# Substitutions in a minibinder against a bacterial SAM-dependent methyltransferase

The surface covered on this bacterial SAM-dependent methyltransferase is mostly loops rich in aromatic residues, isoleucine and proline, together with the N-terminus and a few lysines. The binder is a helical protein of 63 residues.

Target sequence: MLLYFLRNPRRIGTLCSSSKELSCAITNNIGLENAQYIAEIGPGLGVFTQEILRKKNKNAQFFAIEINTKIAKKLQEKLMDVEVENESAEKLLQIMKRKQIEYLDVIVSGLPWSVFSQKEQDCLLDCIHEGLRDNGCFATFAYIFPTPQAKKFKKKLFKYFKNVRISKIIWNNFPPAYVYYCKK

Starting binder: MVSKEEAIKMYYKLIRWLRKNGHEKSAAAIEEMKDDEDAVVEFVRDLLEVGGEEVLEILEEVE

Folding the sequences together gives this model.
Amino acid sequence: MLLYFLRNPRRIGTLCSSSKELSCAITNNIGLENAQYIAEIGPGLGVFTQEILRKKNKNAQFFAIEINTKIAKKLQEKLMDVEVENESAEKLLQIMKRKQIEYLDVIVSGLPWSVFSQKEQDCLLDCIHEGLRDNGCFATFAYIFPTPQAKKFKKKLFKYFKNVRISKIIWNNFPPAYVYYCKK
Amino acid sequence: MVSKEEAIKMYYKLIRWLRKNGHEKSAAAIEEMKDDEDAVVEFVRDLLEVGGEEVLEILEEVE
């Protein structure tokens, strides 16, 4: 069942959820409390977004990038303390320039990396890596069920970042998930 | 490193552990692989790579 849905990614959203435990893990020890510039990529309905808002430095500039117009509008209406950009995450660097942000301290991703082509993964990781300051943190999650795309993404993380750490498995999440903590 | 035979044994141990600990949806989803032994082996090997000692300790709790 779950492997079938990973092979058919448009159905992941009907059975998959991001638990509070996952949102705590992905935002834990990534430097939010001292960050000045924070981005979230693929916030969806804002499960991680709310945890970022709770943990971040109050004075930090925080923006989210959501490609789905309906979701972006709904999220912006729900959460006034985050600037929601309705664009492709491939435009991360252009968005930073418009906001007069030279670097990001922390990037959190809720993107379904396993559904992207290799070219899309490369393009997005190039932008994320370039947008981070030296020693900046990129955090994203994965499900325990392997796919060729998920395996290739994992290998790319270890090539792009100097340090990649993996959380404990979050068994209370469905599907069970874990977090990659990547440092530039 | 982990043989096919060992991976299949670990797979069923994990399913039992998940059910014992209240993770029925995850156990049922994982159990759907049972007739594809290559998928089972790959799943177990990847899980051990990610979870390491945590996964091994879980599997020692179960017969």

All structures and binding changes here are computed predictions, not experimental observations. Each step is made from, and compared with, the best design so far, called the reference.

## Step 1: K to R at position 25, E to Q at position 54

The predicted effect on binding is favorable. Binder R25 rests on target F174, as the lysine did. Q54 keeps the hydrogen bond to the backbone of target I169 and adds packing there, but loses the bond to target W171. Neither substitution can be credited alone, and both enter the reference.

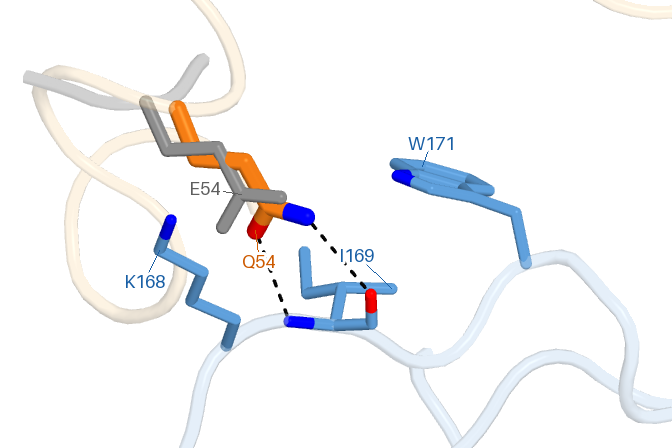
E to Q at position 54 (old side chain gray, new orange), with target K168, I169 and W171 in blue. Only one of the repeated predictions is pictured each time, with dashes for its possible hydrogen bonds; some don't hold up in repeat predictions, and the text doesn't count them.

## Step 2: H to W at position 23, R to N at position 25, E to R at position 32

What follows is a large impairment in modelled binding. Binder W23 adds a hydrogen bond to target N172, N25 still meets target F174, and R32 lies against target M1. These contacts do not explain the drop. The reference stands.

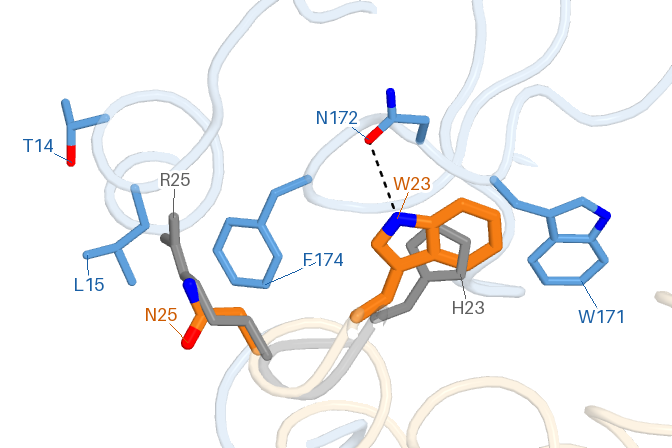
H to W at position 23 and R to N at position 25, with target W171, N172 and F174.

## Step 3: I to M at position 30, E to Q at position 42

Predicted affinity goes sharply down, so neither is kept. Binder M30 still meets target F145, but neutral Q42 loses the salt bridge to target K151. Either that lost charge pair or methionine's greater flexibility could be responsible.

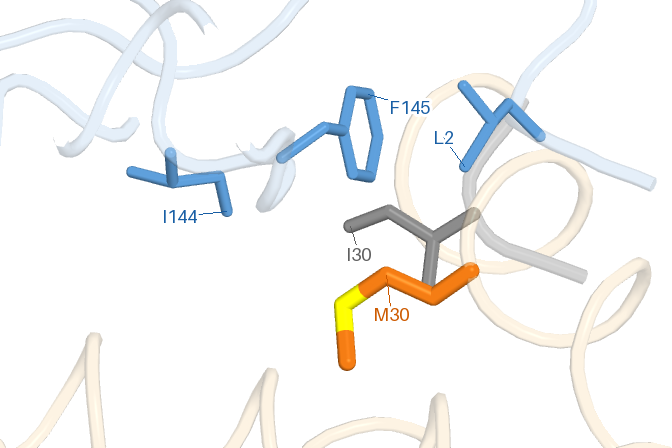
I to M at position 30, with target L2, I144 and F145.

## Step 4: S to R at position 26, A to S at position 29, F to Y at position 43

The computed consequence is a large loss, and the reference stays. The original residues touch target P176, L2 and the I144 to P146 stretch, respectively. Added polarity may suit these nonpolar surfaces poorly, but the variant cannot be placed reliably enough to tell.

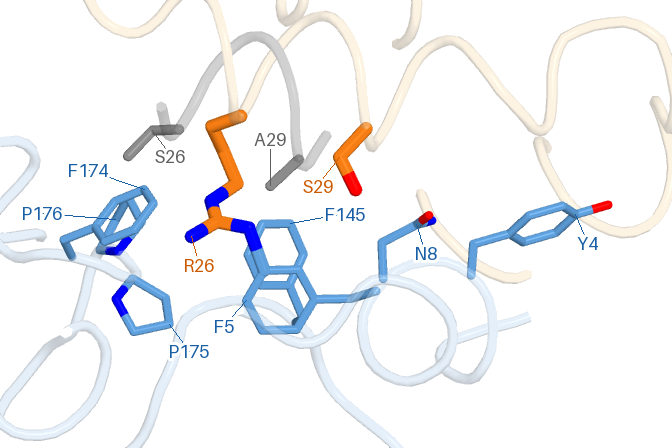
S to R at position 26 and A to S at position 29, with target F5, F145 and P176.

## Step 5: E to W at position 32, V to I at position 50

This is predicted to be a worse binder and is set aside. Binder W32 leans on target L2 and L3, where glutamate only grazed M1 and L2. I50 keeps valine's partners, target I169 and Y178. The contacts offer no clear cause.

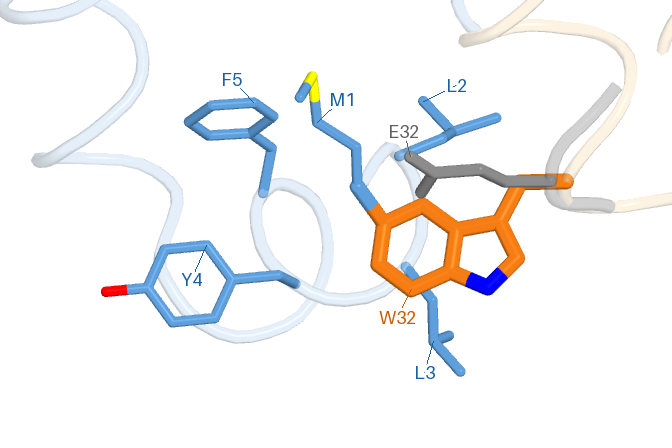
E to W at position 32, with target M1, L2 and L3.

## Step 6: H to Q at position 23, L to Y at position 47

The expected effect is strongly unfavorable, leaving the reference unchanged. Binder H23 normally touches target W171 and N172, while L47 nestles among target I144, I169 and W171. Tyrosine may be too bulky there, although the variant's position on the target is uncertain.

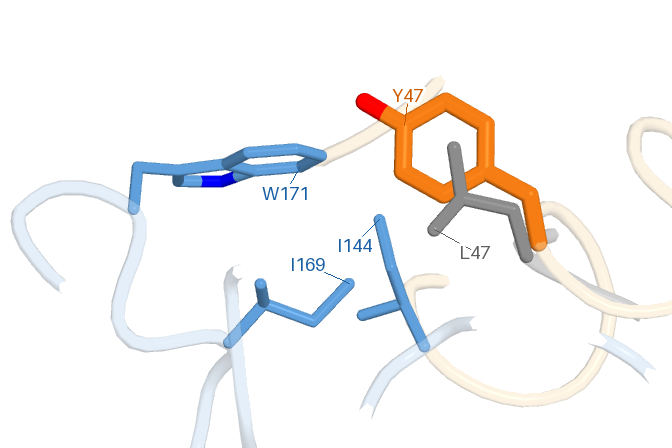
L to Y at position 47, with target I144, I169 and W171.

## Step 7: S to Q at position 26, A to L at position 29, D to N at position 46

These substitutions enhance modelled binding, and all three join the reference. Where serine touched only target P176, Q26 also reaches target F174 and hydrogen-bonds to the backbone of target W171, N172 and N173. L29 extends alanine's contact with target L2 to F145, F174 and P175.

Binder N46 stays on target P146 but gives up the salt bridge to target K151. The longer reach at 26 and 29 plausibly outweighs that loss, though no substitution is tested alone.

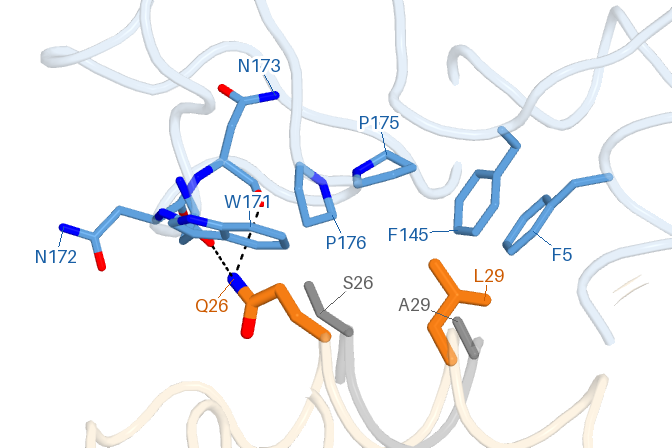
A to L at position 29 and S to Q at position 26, with target F145, W171, N173 and P175.

## Step 8: V to I at position 50, G to S at position 51

Predicted affinity goes up, and both are carried forward. In the outgoing reference, V50 touches only target Y178; the larger I50 also reaches I169. Binder S51 settles against target I169, which glycine only brushed, and N46 gains a hydrogen bond to the backbone of target I144. Binder H23 loses a bond to target N172.

Better coverage of target I169 may explain the gain. I50 also appeared in step 5, which hints that W32 was the problem there.

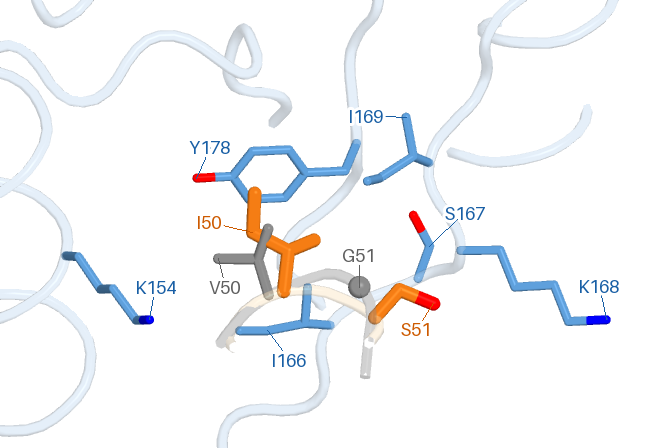
V to I at position 50 and G to S at position 51, with target I169 and Y178.

## Step 9: L to M at position 18, N to I at position 46

The result is a large loss in computed binding, so both are dropped. Binder M18 remains on target W171. I46 still touches target P146, but its hydrocarbon side chain cannot hydrogen-bond to the backbone of target I144. Binder I30 and M33 also lose target F145, which may add to the cost.

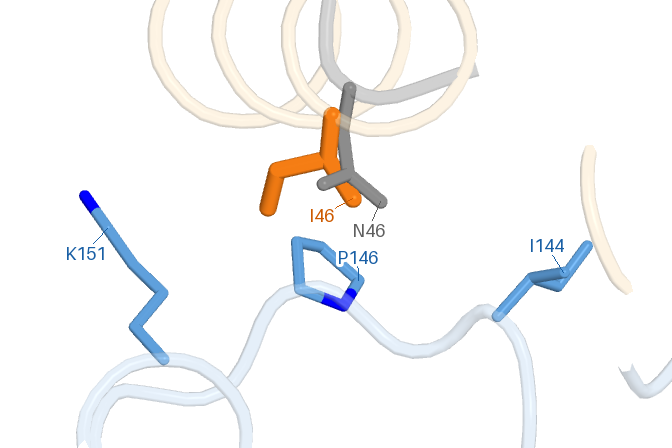
N to I at position 46, with target I144, P146 and K151.

## Step 10: L to F at position 14, L to V at position 18

This is expected to be a far worse binder, and the reference holds. Both leucines touch target W171; V18 still does, but F14 finds no stable partner. Binder L47 and S51 also lose target I169, suggesting that the new shapes disturb neighboring packing.

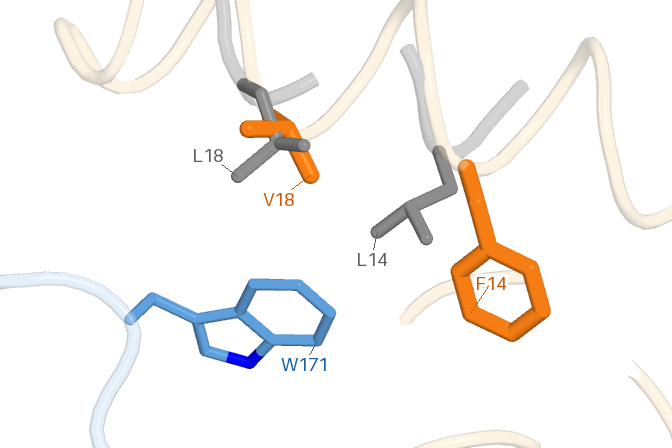
L to V at position 18 and L to F at position 14, with target W171.

## Step 11: H to K at position 23, V to I at position 55

The predicted effect is essentially null. Binder K23 keeps histidine's contacts with target W171 and N172 and adds a hydrogen bond to the latter. I55, like valine, only skims the target. Both seem tolerated, but neither is adopted.

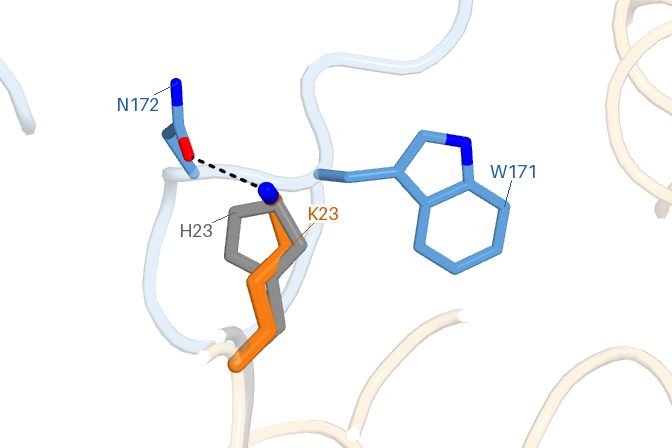
H to K at position 23, with target W171 and N172.

## Step 12: Q to W at position 26, E to Y at position 32

Modelled binding is severely impaired, so the reference remains. Binder W26 adds packing on target F145 and P175 but forfeits glutamine's backbone bonds, while L29 loses those same two partners. Y32 gives up glutamate's bonds to the backbone of target M1 and L2. Aromatic bulk seems a poor trade for these polar contacts.

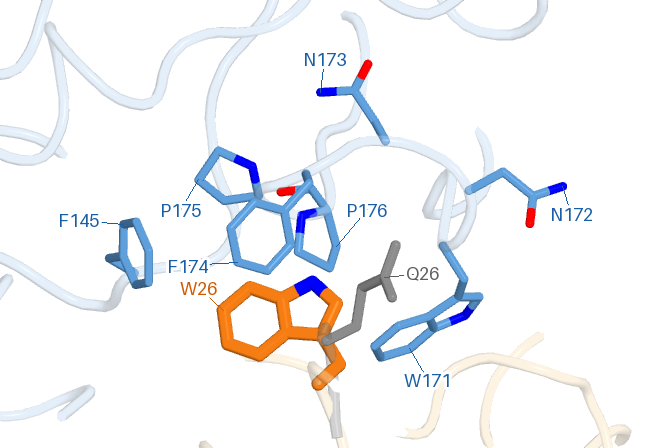
Q to W at position 26, with target F145, W171, N173 and P175.

## Step 13: G to P at position 52, I to L at position 58

Predicted affinity stays about flat, and the reference is retained. Binder position 52 has no lasting target contact either way. L58 meets target W171 as isoleucine did, consistent with a conservative swap.

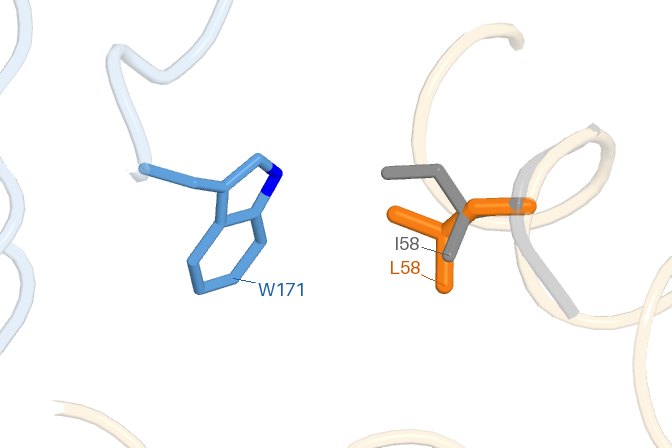
I to L at position 58, with target W171.

## Step 14: E to N at position 32, F to Y at position 43

The computed outcome is a large loss, and neither is kept. The shorter N32 loses the backbone bonds to target M1 and L2. Y43 keeps target I144 but loses F145, and binder I30 loses both. The added hydroxyl may disrupt this nonpolar cluster, though position 32 could matter as much.

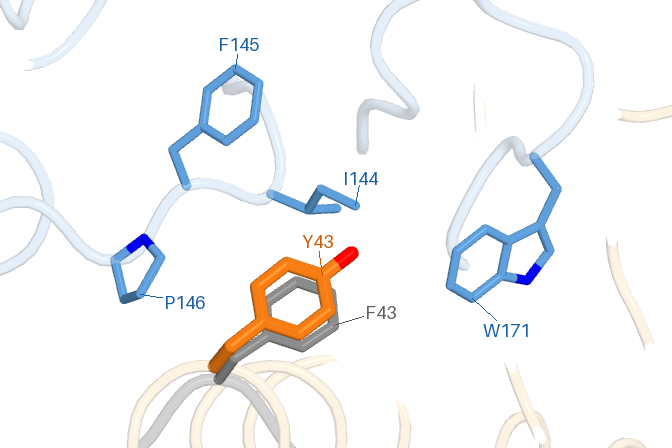
F to Y at position 43, with target I144, F145 and P146.

## Step 15: F to L at position 43, N to H at position 46

This is predicted to be a roughly neutral change, and it is not adopted. Binder L43 holds target I144 but not F145. H46 trades the bond to the backbone of target I144 for one to target Y178, which may compensate.

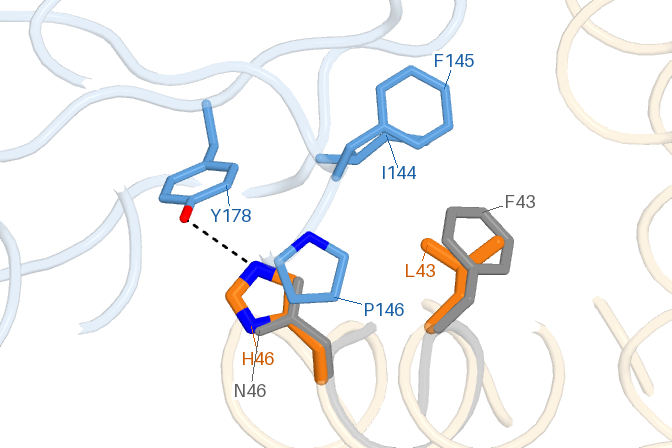
N to H at position 46 and F to L at position 43, with target I144, F145 and Y178.

## Step 16: I to M at position 30, E to K at position 49

The modelled effect is strongly unfavorable, so both are discarded. Binder M30 loses target I144 and F145. K49 removes the salt bridge to target K154 and may repel it. As in step 3, M30 arrives with a broken charge pair, so their costs cannot be separated.

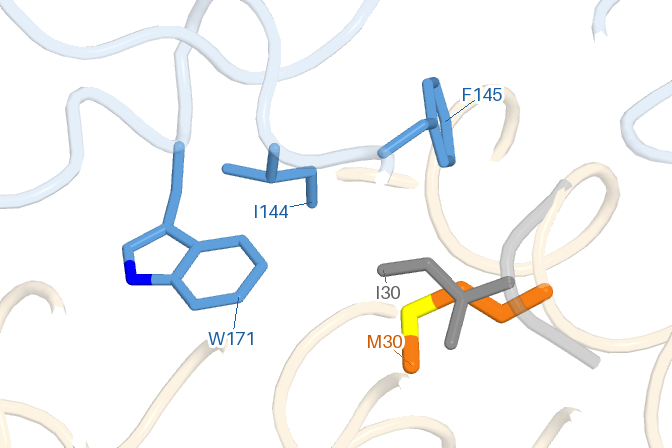
I to M at position 30, with target I144, F145 and W171.

## Step 17: E to F at position 32, M to F at position 33, N to I at position 46

Expected binding is greatly impaired, and the reference stands. Binder F32 still touches target M1 and L2, and I46 target P146, but both positions lose their hydrogen bonds to the target backbone. F33 keeps target L2 without F145, and binder I30 loses target I144 and F145. Both polar and packing losses probably contribute.

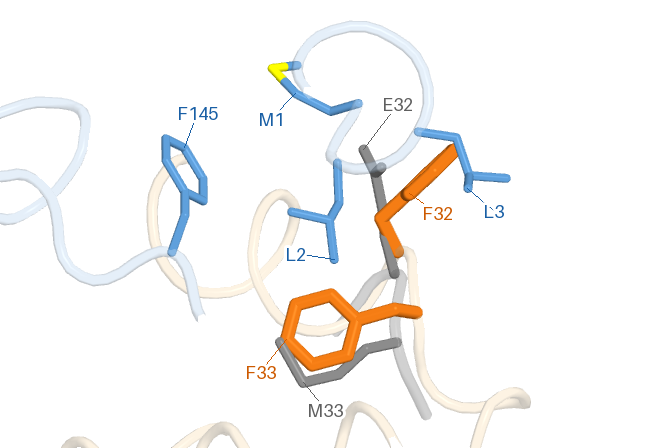
E to F at position 32 and M to F at position 33, with target M1, L2 and F145.

## The final design and what this target wants

The best design is the reference from step 8, combining the substitutions of steps 1, 7 and 8. Its predicted binding is far better than the starting binder's, and its interface is modelled with confidence.

Final binder: MVSKEEAIKMYYKLIRWLRKNGHERQAALIEEMKDDEDAVVEFVRNLLEISGEQVLEILEEVE

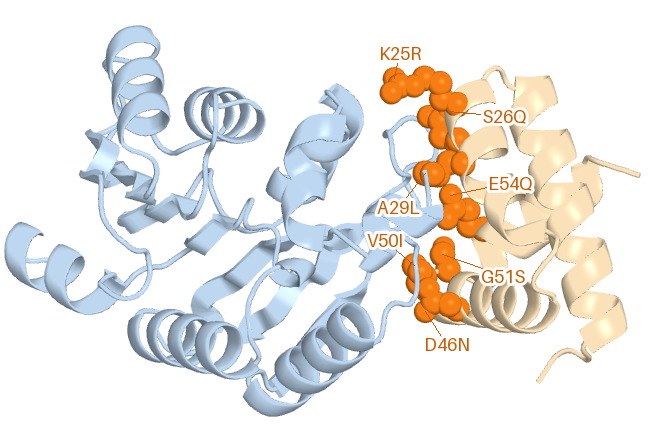
The final complex, with the target pale blue, the binder pale orange and substituted side chains as orange spheres.

The predictions favor well-fitted nonpolar side chains over the target's loops. Binder L14, W17, L18, L47 and I58 surround target W171. Binder L29, I30, M33 and F43 cover target F145, while I50, joined by the small S51, covers target I169.

They also favor polar side chains that reach the target's backbone: binder Q26 to target W171 and N173, E32 to target M1 and L2, N46 to target I144, and Q54 to target I169. Glutamates at binder positions 42 and 49 pair with target K151 and K154.

Because substitutions come in groups, individual blame is an inference. Still, the predictions argue against losing those glutamates, replacing binder Q26 or E32 with aromatics, or introducing F14, M30, Y43, I46 or Y47 into the binder. Extra hydrophobic bulk looks most useful where it extends packing without sacrificing a hydrogen bond to the target's backbone.